Engineer: The target is a bacterial Ig-like domain-containing protein: MEQKRKIYVKVTVEFSPEGKMSPRFITWEDGRRFEIDRIKDCRRAASLKAGGAGIRYTCTICGSDHYLFYEENYKWFVEAKNVN

The starting nanobody, numbered sequentially along its chain, is: QVQLQESGGGLVQPGGSLRLSCAASGFTSSNDEMSWVRQAPGEGREWVSSIRWGSGKTYYADSVKGRFTIARDNVKNTLYLLMDSLKSDDTAVYYCARTPPDLLGEYVSWGQGTQVTVSS

Structure prediction before any mutation:
């Protein structure tokens, strides 16, 4: 059974001189920092697993790809994967 | 099955140093993230430091930056925490924990813990 949830996180973003927003770090509730090694995709999308819509970033973090969402309410969340 | 076992805890005076070890069984470690997490009596768990096993990149909580050093020996499959300039606030049970790369932010394996006590 897949569990689907939003995990709200602090996100550090960088803006280019052209105004492009690029997330760089995720800070977990417990203070852990996760660098975003690569942004592979950026599009408007809905999270079918967690619900909600916004800008979805496909981010490489710790050697795996994760969906990071920026919601229209200006909050950021990571779409949860199954917990083993 | 990954099993984790901490050692190296003890009683030290403020300003002292300790080195903690965490032996991981199953010498087939992947690009996991390994962490030290501590719990003082009556408190919740507090993240201390992490290392990405594959790259060796390290991360520290603000409360320990400049005082603690996380390291690994990938030949021995062992995680270390070098603790310098210890304070009474560092008194806690210290756990090592594993986060696989596909479960961002989740701890899936825990050691039994080792007690560190800093008192004058």
């Amino acid at each position: 059974m897949e569990q689907k949830r939003k995990i709200y996180v602090k996100v550090t973003v960088e803006f280019s001189p052209e105004g492009k927003m690029s997330p760089r770090f995720i800070t977990w509730e417990d203070g852990r920092r996760f660098e975003i090694d690569r942004i592979k995709d950026c599009r408007r999308a809905a999270s079918l697993k967690a619900g909600g819509a916004g800008i979805r970033y496909t981010c490489t973090i710790c050697g795996s790809d994760h969906y990071l969402f920026y919601e229209e309410n200006y909050k950021w969340f990571v779409e949860a994967k199954n917990v083993n | 099955q990954v099993q984790l076992q901490e050692s190296g805890g003890g009683l030290v005076q403020p300003g002292g140093s300790l080195r903690l070890s965490c032996a991981a069984s199953g010498f087939t470690s992947s690009n996991d993230e390994m962490s030290w997490v501590r719990q003082a009596p009556g408190e919740g768990r507090e993240w201390v430091s992490s290392i990405r096993w594959g790259s060796g990149k390290t991360y520290y909580a603000d409360s320990v930056k400049g005082r603690f050093t996380i390291a690994r020996d990938n030949v021995k499959n062992t995680l270390y925490l070098l603790m310098d300039s210890l304070k009474s606030d560092d008194t806690a049970v210290y756990y090592c924990a594993r986060t696989p790369p596909d479960l961002l932010g989740e701890y899936v394996s825990w050691g039994q813990g080792t007690q560190v006590t800093v008192s004058s």

Analyst: Every structure and outcome here reflects a model's prediction of the interface rather than a laboratory measurement.

Engineer: The first mutant swaps R to Y at position 52, L to K at 103, G to K at 105 and Y to R at 107. Originally, binder R52 forms a salt bridge with target D37, L103 rests against target K81, N82 and V83, and G105 and Y107 hydrogen-bond to target R32. What happens?

Analyst: It is predicted to bind more weakly, so the starting nanobody remains the working design. No reliable pose emerges. Three new positive charges in CDR3 may be unwelcome near target R32 and K81, but no swap can be blamed individually.

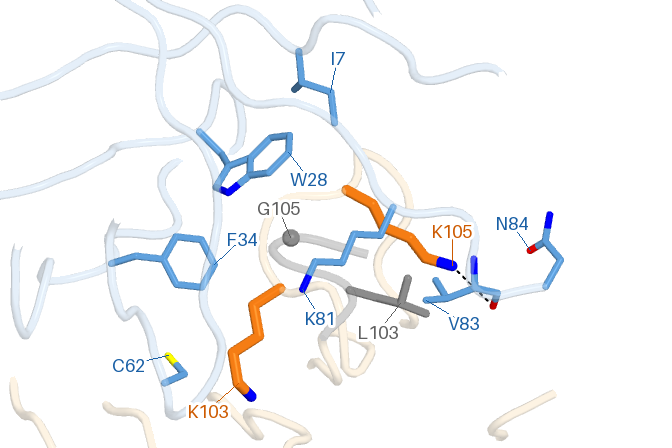
L to K at 103 and G to K at 105 near target W28, F34 and K81, with old side chains gray, new ones orange and target residues blue. Throughout, dashed lines are the polar contacts of just the one model drawn; only those that persist from model to model count as bonds in the text.

Engineer: What about D to E at position 102? This CDR3 aspartate only grazes target S64, H66 and K81.

Analyst: The swap is predicted to be neutral and is not kept. Glutamate still brushes target S64 and H66. It preserves the charge, and its extra length apparently finds little to grip.

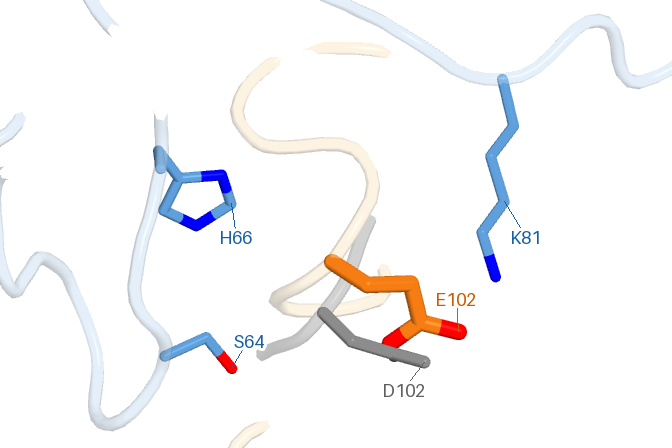
D to E at 102 beside target S64, H66 and K81.

Engineer: And T to I at position 28, in CDR1, where threonine has no lasting contact with the target?

Analyst: Predicted binding is about the same, and the working design keeps threonine. Isoleucine does not engage the target either, which probably explains the indifference.

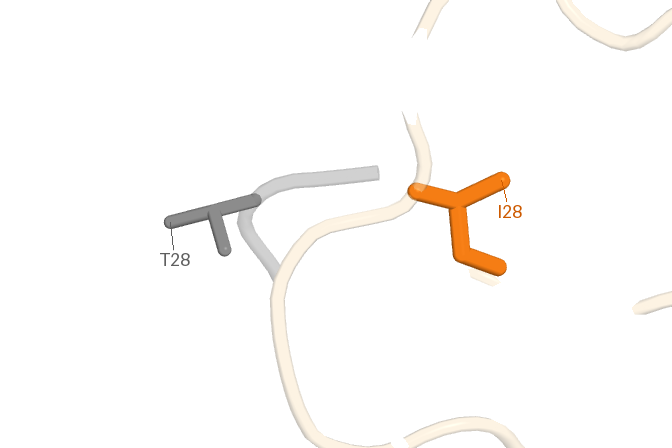
T to I at 28, with the old binder laid onto the new pose and no target residue close enough to draw.

Engineer: Next is L to I at position 103, the CDR3 leucine lying against target K81, N82 and V83.

Analyst: This mutant is predicted to bind more tightly and becomes the working design. Isoleucine, which branches closer to the backbone, retains only the packing against target K81. Binder K57 also loses its salt bridge to target E35, and binder L104 its contact with target V78. These losses do not explain the gain.

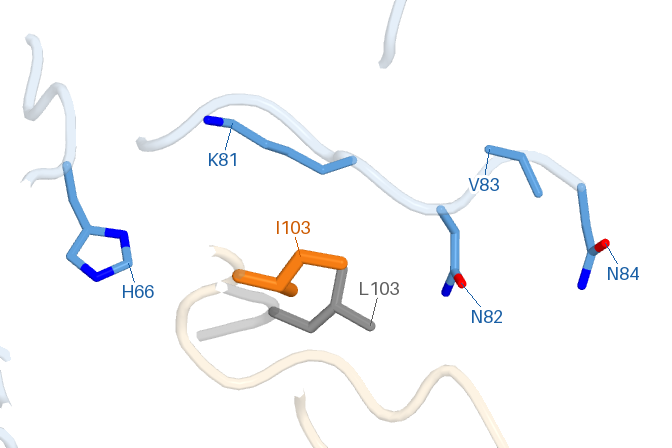
L to I at 103 with target K81, N82 and V83.

Engineer: How does G to A at position 105 fare? The glycine's backbone hydrogen-bonds to target R32.

Analyst: By the model, that mutant is less likely to bind, so glycine stays. Alanine preserves the bond and adds packing against target W28 and F34, but neighboring binder L104 loses its contact with W28. Even a methyl group may compete with the leucine for that aromatic surface.

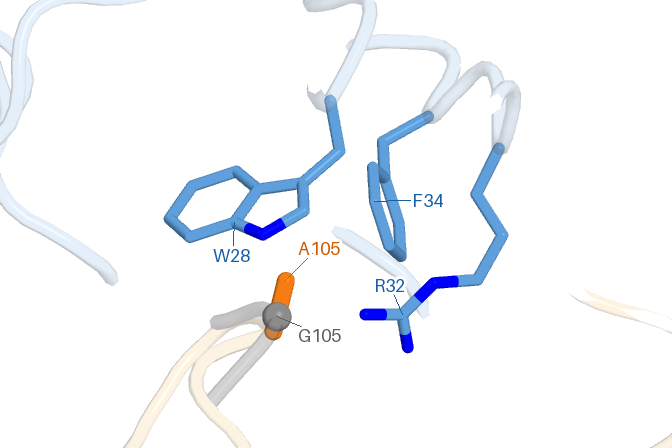
G to A at 105 near target W28, R32 and F34.

Engineer: Now take S to G at position 55 together with D to E at 102. The CDR2 serine makes no consistent contact, and the aspartate skims target H66 and K81.

Analyst: The pair is predicted to be beneficial, and both swaps join the working design. Their own contacts hardly change, but binder R52 gains packing against target F34 and a hydrogen bond to the backbone of target R33. Glycine's flexibility might let CDR2 settle differently. The swap at 102 is neutral in the earlier background, but the one at 55 never appears alone, so credit remains uncertain.

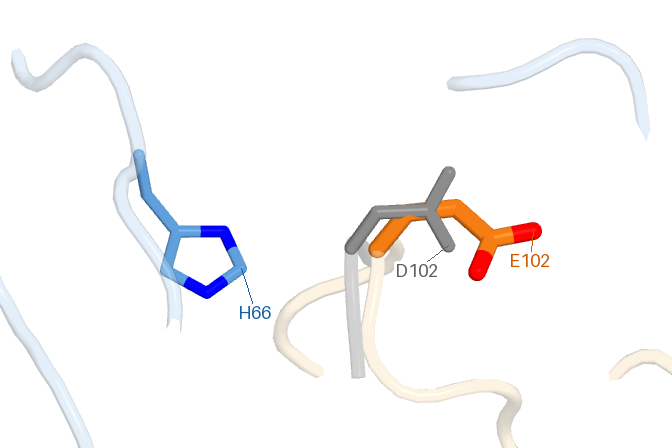
D to E at 102 next to target H66.

Engineer: Another mutant has R to K at position 52, P to I at 101, G to L at 105 and V to I at 108. Binder R52 contacts target R33, F34 and C62, the backbones of P101 and G105 bond to target S64 and R32 respectively, and V108 leans on target V83.

Analyst: It is far less likely to bind, by the model, and is dropped. It has no dependable pose. Leucine at 105 could worsen the crowding suspected with alanine, though the other swaps may matter too.

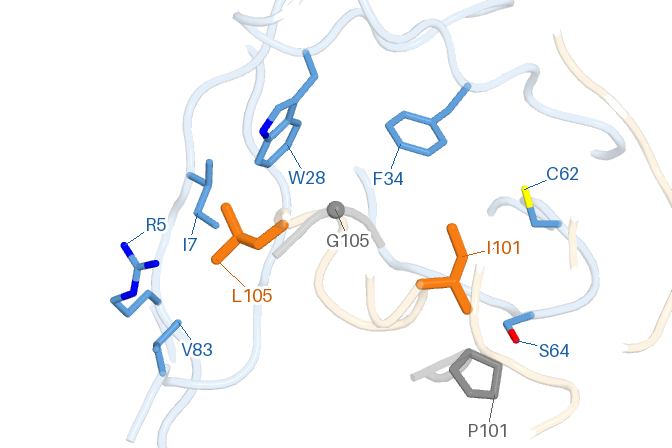
G to L at 105 and P to I at 101 among target W28, F34, C62 and S64.

Engineer: What of T to S at position 99, P to A at 100, I back to L at 103 and V to K at 108? In CDR3, T99 grazes target R32, P100 has no stable contact, I103 meets target K81 and V108 meets target V83.

Analyst: Tighter binding is predicted, and all four enter the working design. The pose shifts. Binder S99 and A100 make no lasting contacts, L103 lies against target K81 and N82, and K108 just reaches N82. Binder W47 gains a backbone hydrogen bond with target D30, S50 bonds to target R32, and L104 adds target C62. Meanwhile, binder R52 releases target R33 and F34, and P101 loses its bond to target S64. Together, the swaps may reshape the loop and reseat the nanobody.

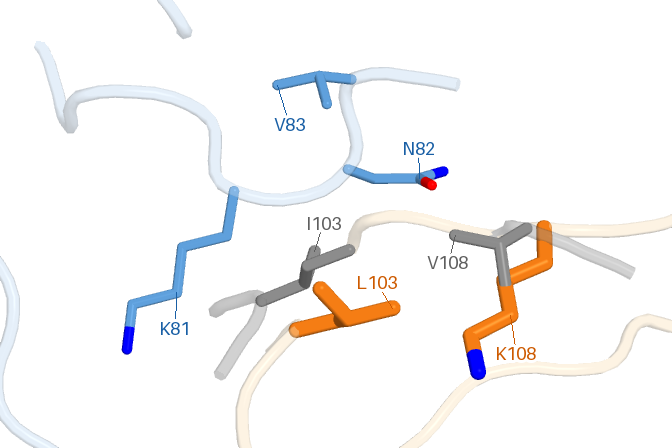
I to L at 103 and V to K at 108 beside target K81, N82 and V83.

Engineer: Consider L to K at position 104. This CDR3 leucine nestles among target W28, F34, I61, C62 and H66.

Analyst: That swap is predicted to be strongly deleterious, so leucine stays. The model cannot place the mutant with confidence. The target patch is largely aromatic and hydrophobic, and burying a charge there without a partner is probably costly.

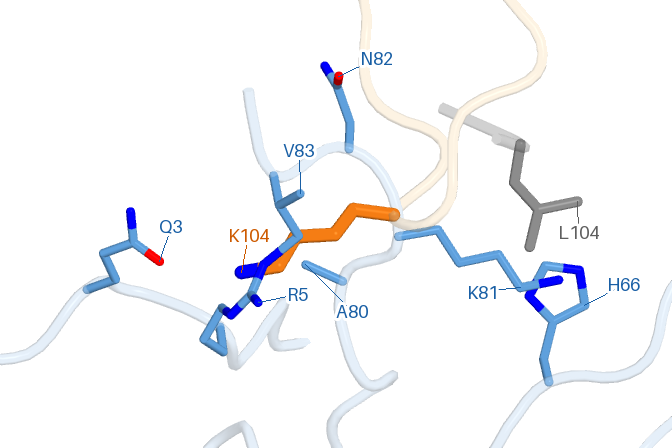
L to K at 104, laid onto the earlier design's pose, with target R5, H66, A80 and K81.

Engineer: How about S to Y at position 35 with E to N at 102? Binder S35, in CDR1, lightly touches target R32, and E102 brushes target S64, H66 and K81.

Analyst: The mutant is predicted to bind much more weakly, and neither swap is kept. Tyrosine presses against target R32, and asparagine hydrogen-bonds to target S64. The pose shifts, restoring binder R52's salt bridge to target D37, but target R32 loses its salt bridge with binder E33 and its hydrogen bond with binder S50. The bulky ring may be displacing those polar partners.

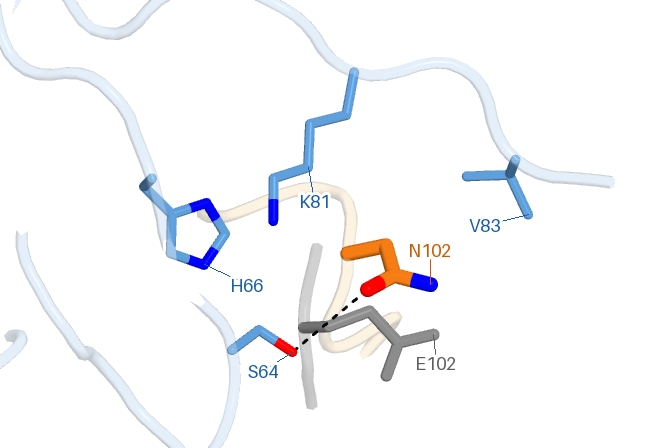
E to N at 102 with target S64, H66 and K81.

Engineer: Suppose the swaps are S to F at position 35 and L to G at 104. The serine borders target R32, while the leucine covers the target patch around W28 and F34.

Analyst: Binding becomes far less likely, by the model, and the working design stands. In a different pose, phenylalanine lies against target R32, while glycine only skims target W28, R32 and F34. Removing leucine's side chain plausibly leaves the patch unfilled, though the ring at 35 could share the blame.

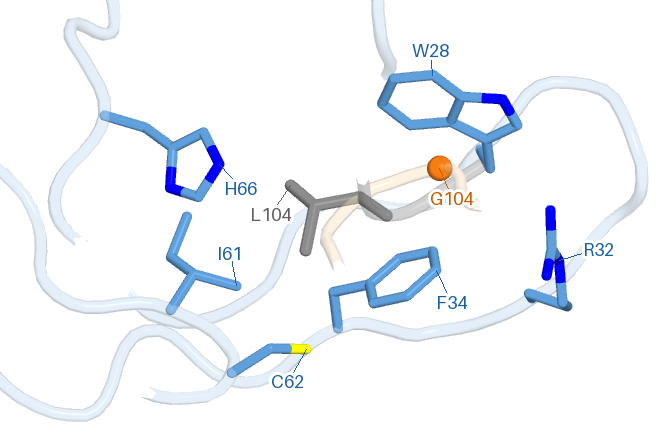
L to G at 104 amid target W28, F34, I61, C62 and H66.

Engineer: Next come E to R at position 33, R to S at 52, S to T at 99 and K to V at 108. Binder E33 pairs with target R32, R52 grazes target C62, S99 has no steady partner, and K108 grazes target N82.

Analyst: Together they are predicted to be highly deleterious, and none carries forward. The new arginine contacts target F34 and the backbone of target R33, threonine brushes target R32, and the other two make no lasting contact. The pose shifts, and the salt bridge to target R32 disappears, along with the hydrogen bonds from binder W47 and S50. Reversing a charge beside that target arginine is a plausible cause, though it is not isolated.

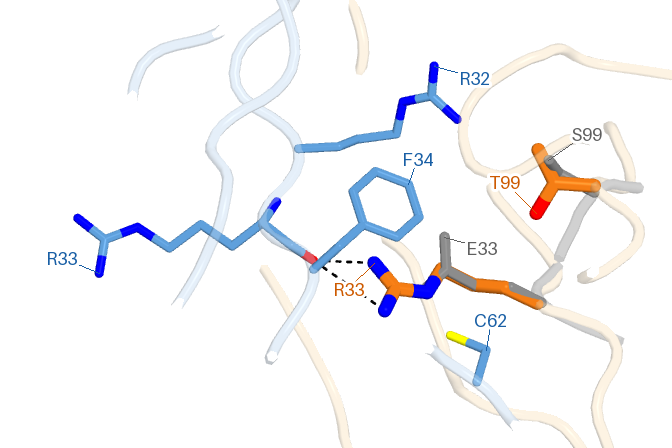
E to R at 33 and S to T at 99 near target R32, R33 and F34, with the old binder laid onto the new pose.

Engineer: What follows from P to N at position 101, G to R at 105, E to D at 106 and Y to H at 107? Binder P101 just touches target C62, and the backbones of G105 and Y107 bond to target W28 and N82 respectively. Binder E106 lies against target I7, A80 and N82 and bonds to the backbone of K81 and N82.

Analyst: Much weaker binding is predicted, so these are discarded. Without a trustworthy pose, any reason is tentative. Arginine may not fit where glycine sits, and the shorter aspartate may fail to reach the target backbone.

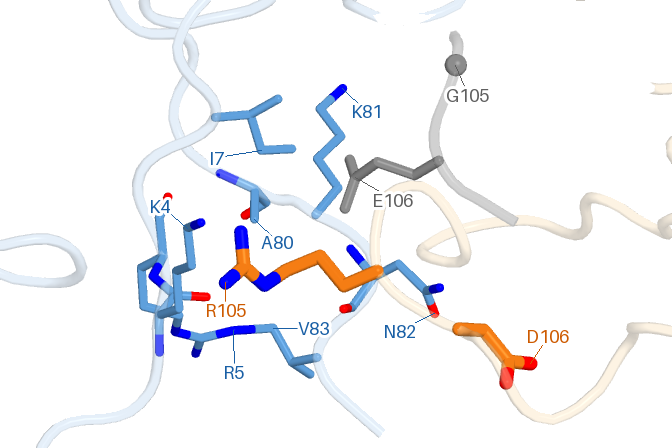
E to D at 106 and G to R at 105, laid onto the earlier design's pose, with target I7, A80, K81 and N82.

Engineer: And E to D at position 102 with L to H at 104? The glutamate skims target S64, H66 and K81, and the leucine occupies the target's hydrophobic patch.

Analyst: By the model, this mutant is much less likely to bind, and it is set aside. No convincing pose appears. Since exchanging the two acids is neutral earlier, suspicion falls on histidine, whose polar ring may suit the patch poorly.

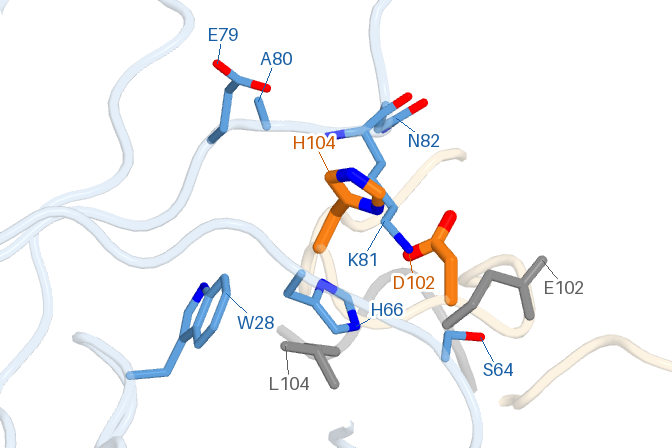
L to H at 104 and E to D at 102, laid onto the earlier design's pose, with target W28, S64, H66 and K81.

Engineer: Take P to I at position 101 and K to V at 108. These residues make only glancing contact with target C62 and N82, respectively.

Analyst: The pair is predicted to be strongly deleterious and is not adopted. Isoleucine packs against target C62 and makes a backbone bond to target H66, while valine has no stable partner. Binder Y107 gains a bond to target D30, and binder L103 loses target N82. The contacts do not account for so large a drop.

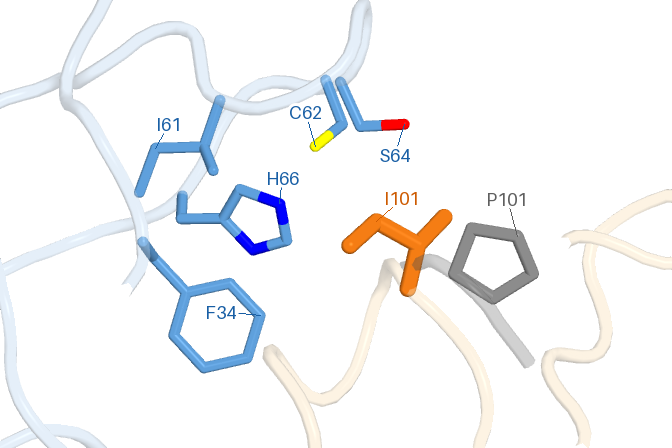
P to I at 101 near target C62, S64 and H66.

Engineer: What about S to Y at position 35 with L to V at 104? Again, serine grazes target R32 and leucine sits against target W28, F34 and their neighbors.

Analyst: This mutant is predicted to bind far more weakly, leaving the working design unchanged. Its placement is uncertain. Valine may be too short for the patch, and tyrosine may crowd target R32, but their effects cannot be separated.

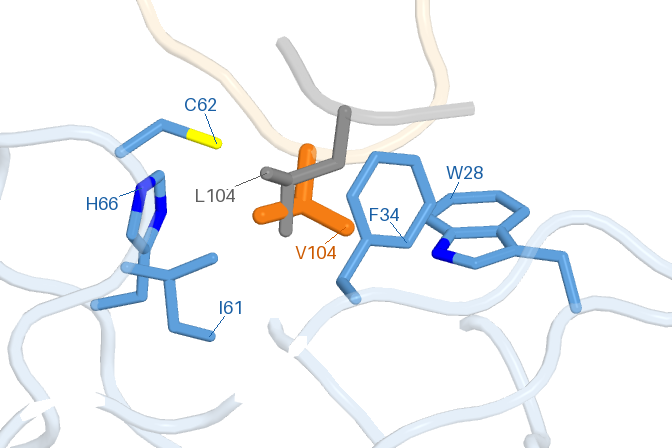
L to V at 104 with target W28, F34, I61, C62 and H66.

Engineer: And L to I at position 104 alone, where leucine touches target W28, F34, I61, C62 and H66?

Analyst: Weaker binding is predicted, so leucine remains. Isoleucine holds those contacts except for target C62. The two side chains match in size and are both hydrophobic, which suggests that the position of the branch matters here.

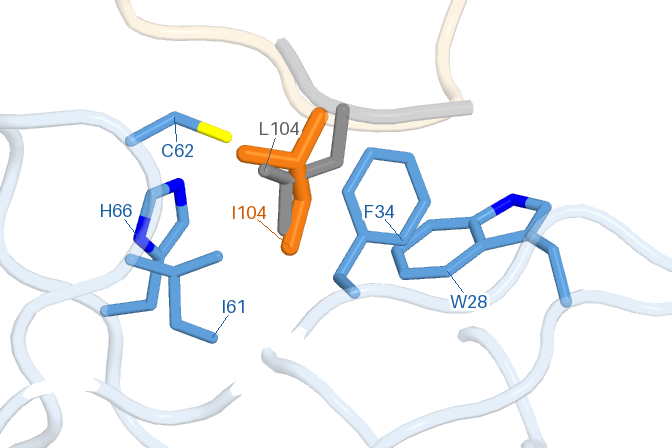
L to I at 104 among target W28, F34, I61, C62 and H66.

Engineer: Which design is best overall?

Analyst: The working design, which carries S to G at 55, T to S at 99, P to A at 100, D to E at 102 and V to K at 108, with leucine restored at 103. By the model, it is far more likely to bind than the starting nanobody, and its interface is predicted with moderate confidence.

Its sequence is: QVQLQESGGGLVQPGGSLRLSCAASGFTSSNDEMSWVRQAPGEGREWVSSIRWGGGKTYYADSVKGRFTIARDNVKNTLYLLMDSLKSDDTAVYYCARSAPELLGEYKSWGQGTQVTVSS

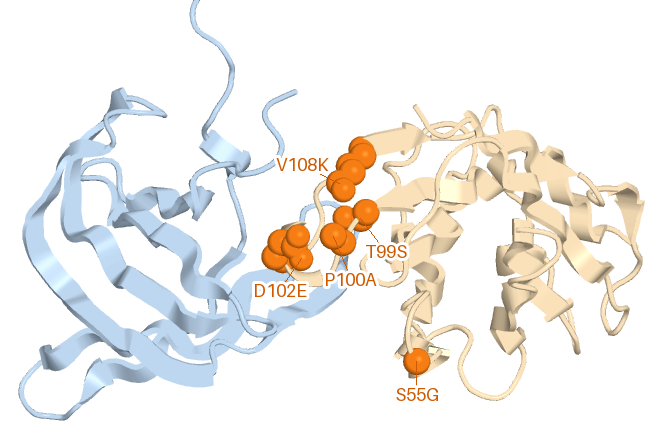
The whole final complex, with the target pale blue, the binder pale orange and side chains that differ from the start as orange spheres.

Engineer: So what does this target want from a binder?

Analyst: The predictions favor leucine at binder position 104, fitted against target W28, F34, I61, C62 and H66, with glycine at 105 leaving it room. Around target D30 and R32, the favored design supplies an acid at 33, tryptophan at 47 and small serines at 35 and 50. Along target A80 to N82, it uses an aliphatic side chain at 103, glutamate at 106 and the backbone of 107. Either acid appears tolerable at 102.

The predictions disfavor charge or altered branching at 104, and even a small side chain at 105. Evidence from combined swaps also cautions against aromatic rings at 35, a positive charge at 33 and replacing proline at 101.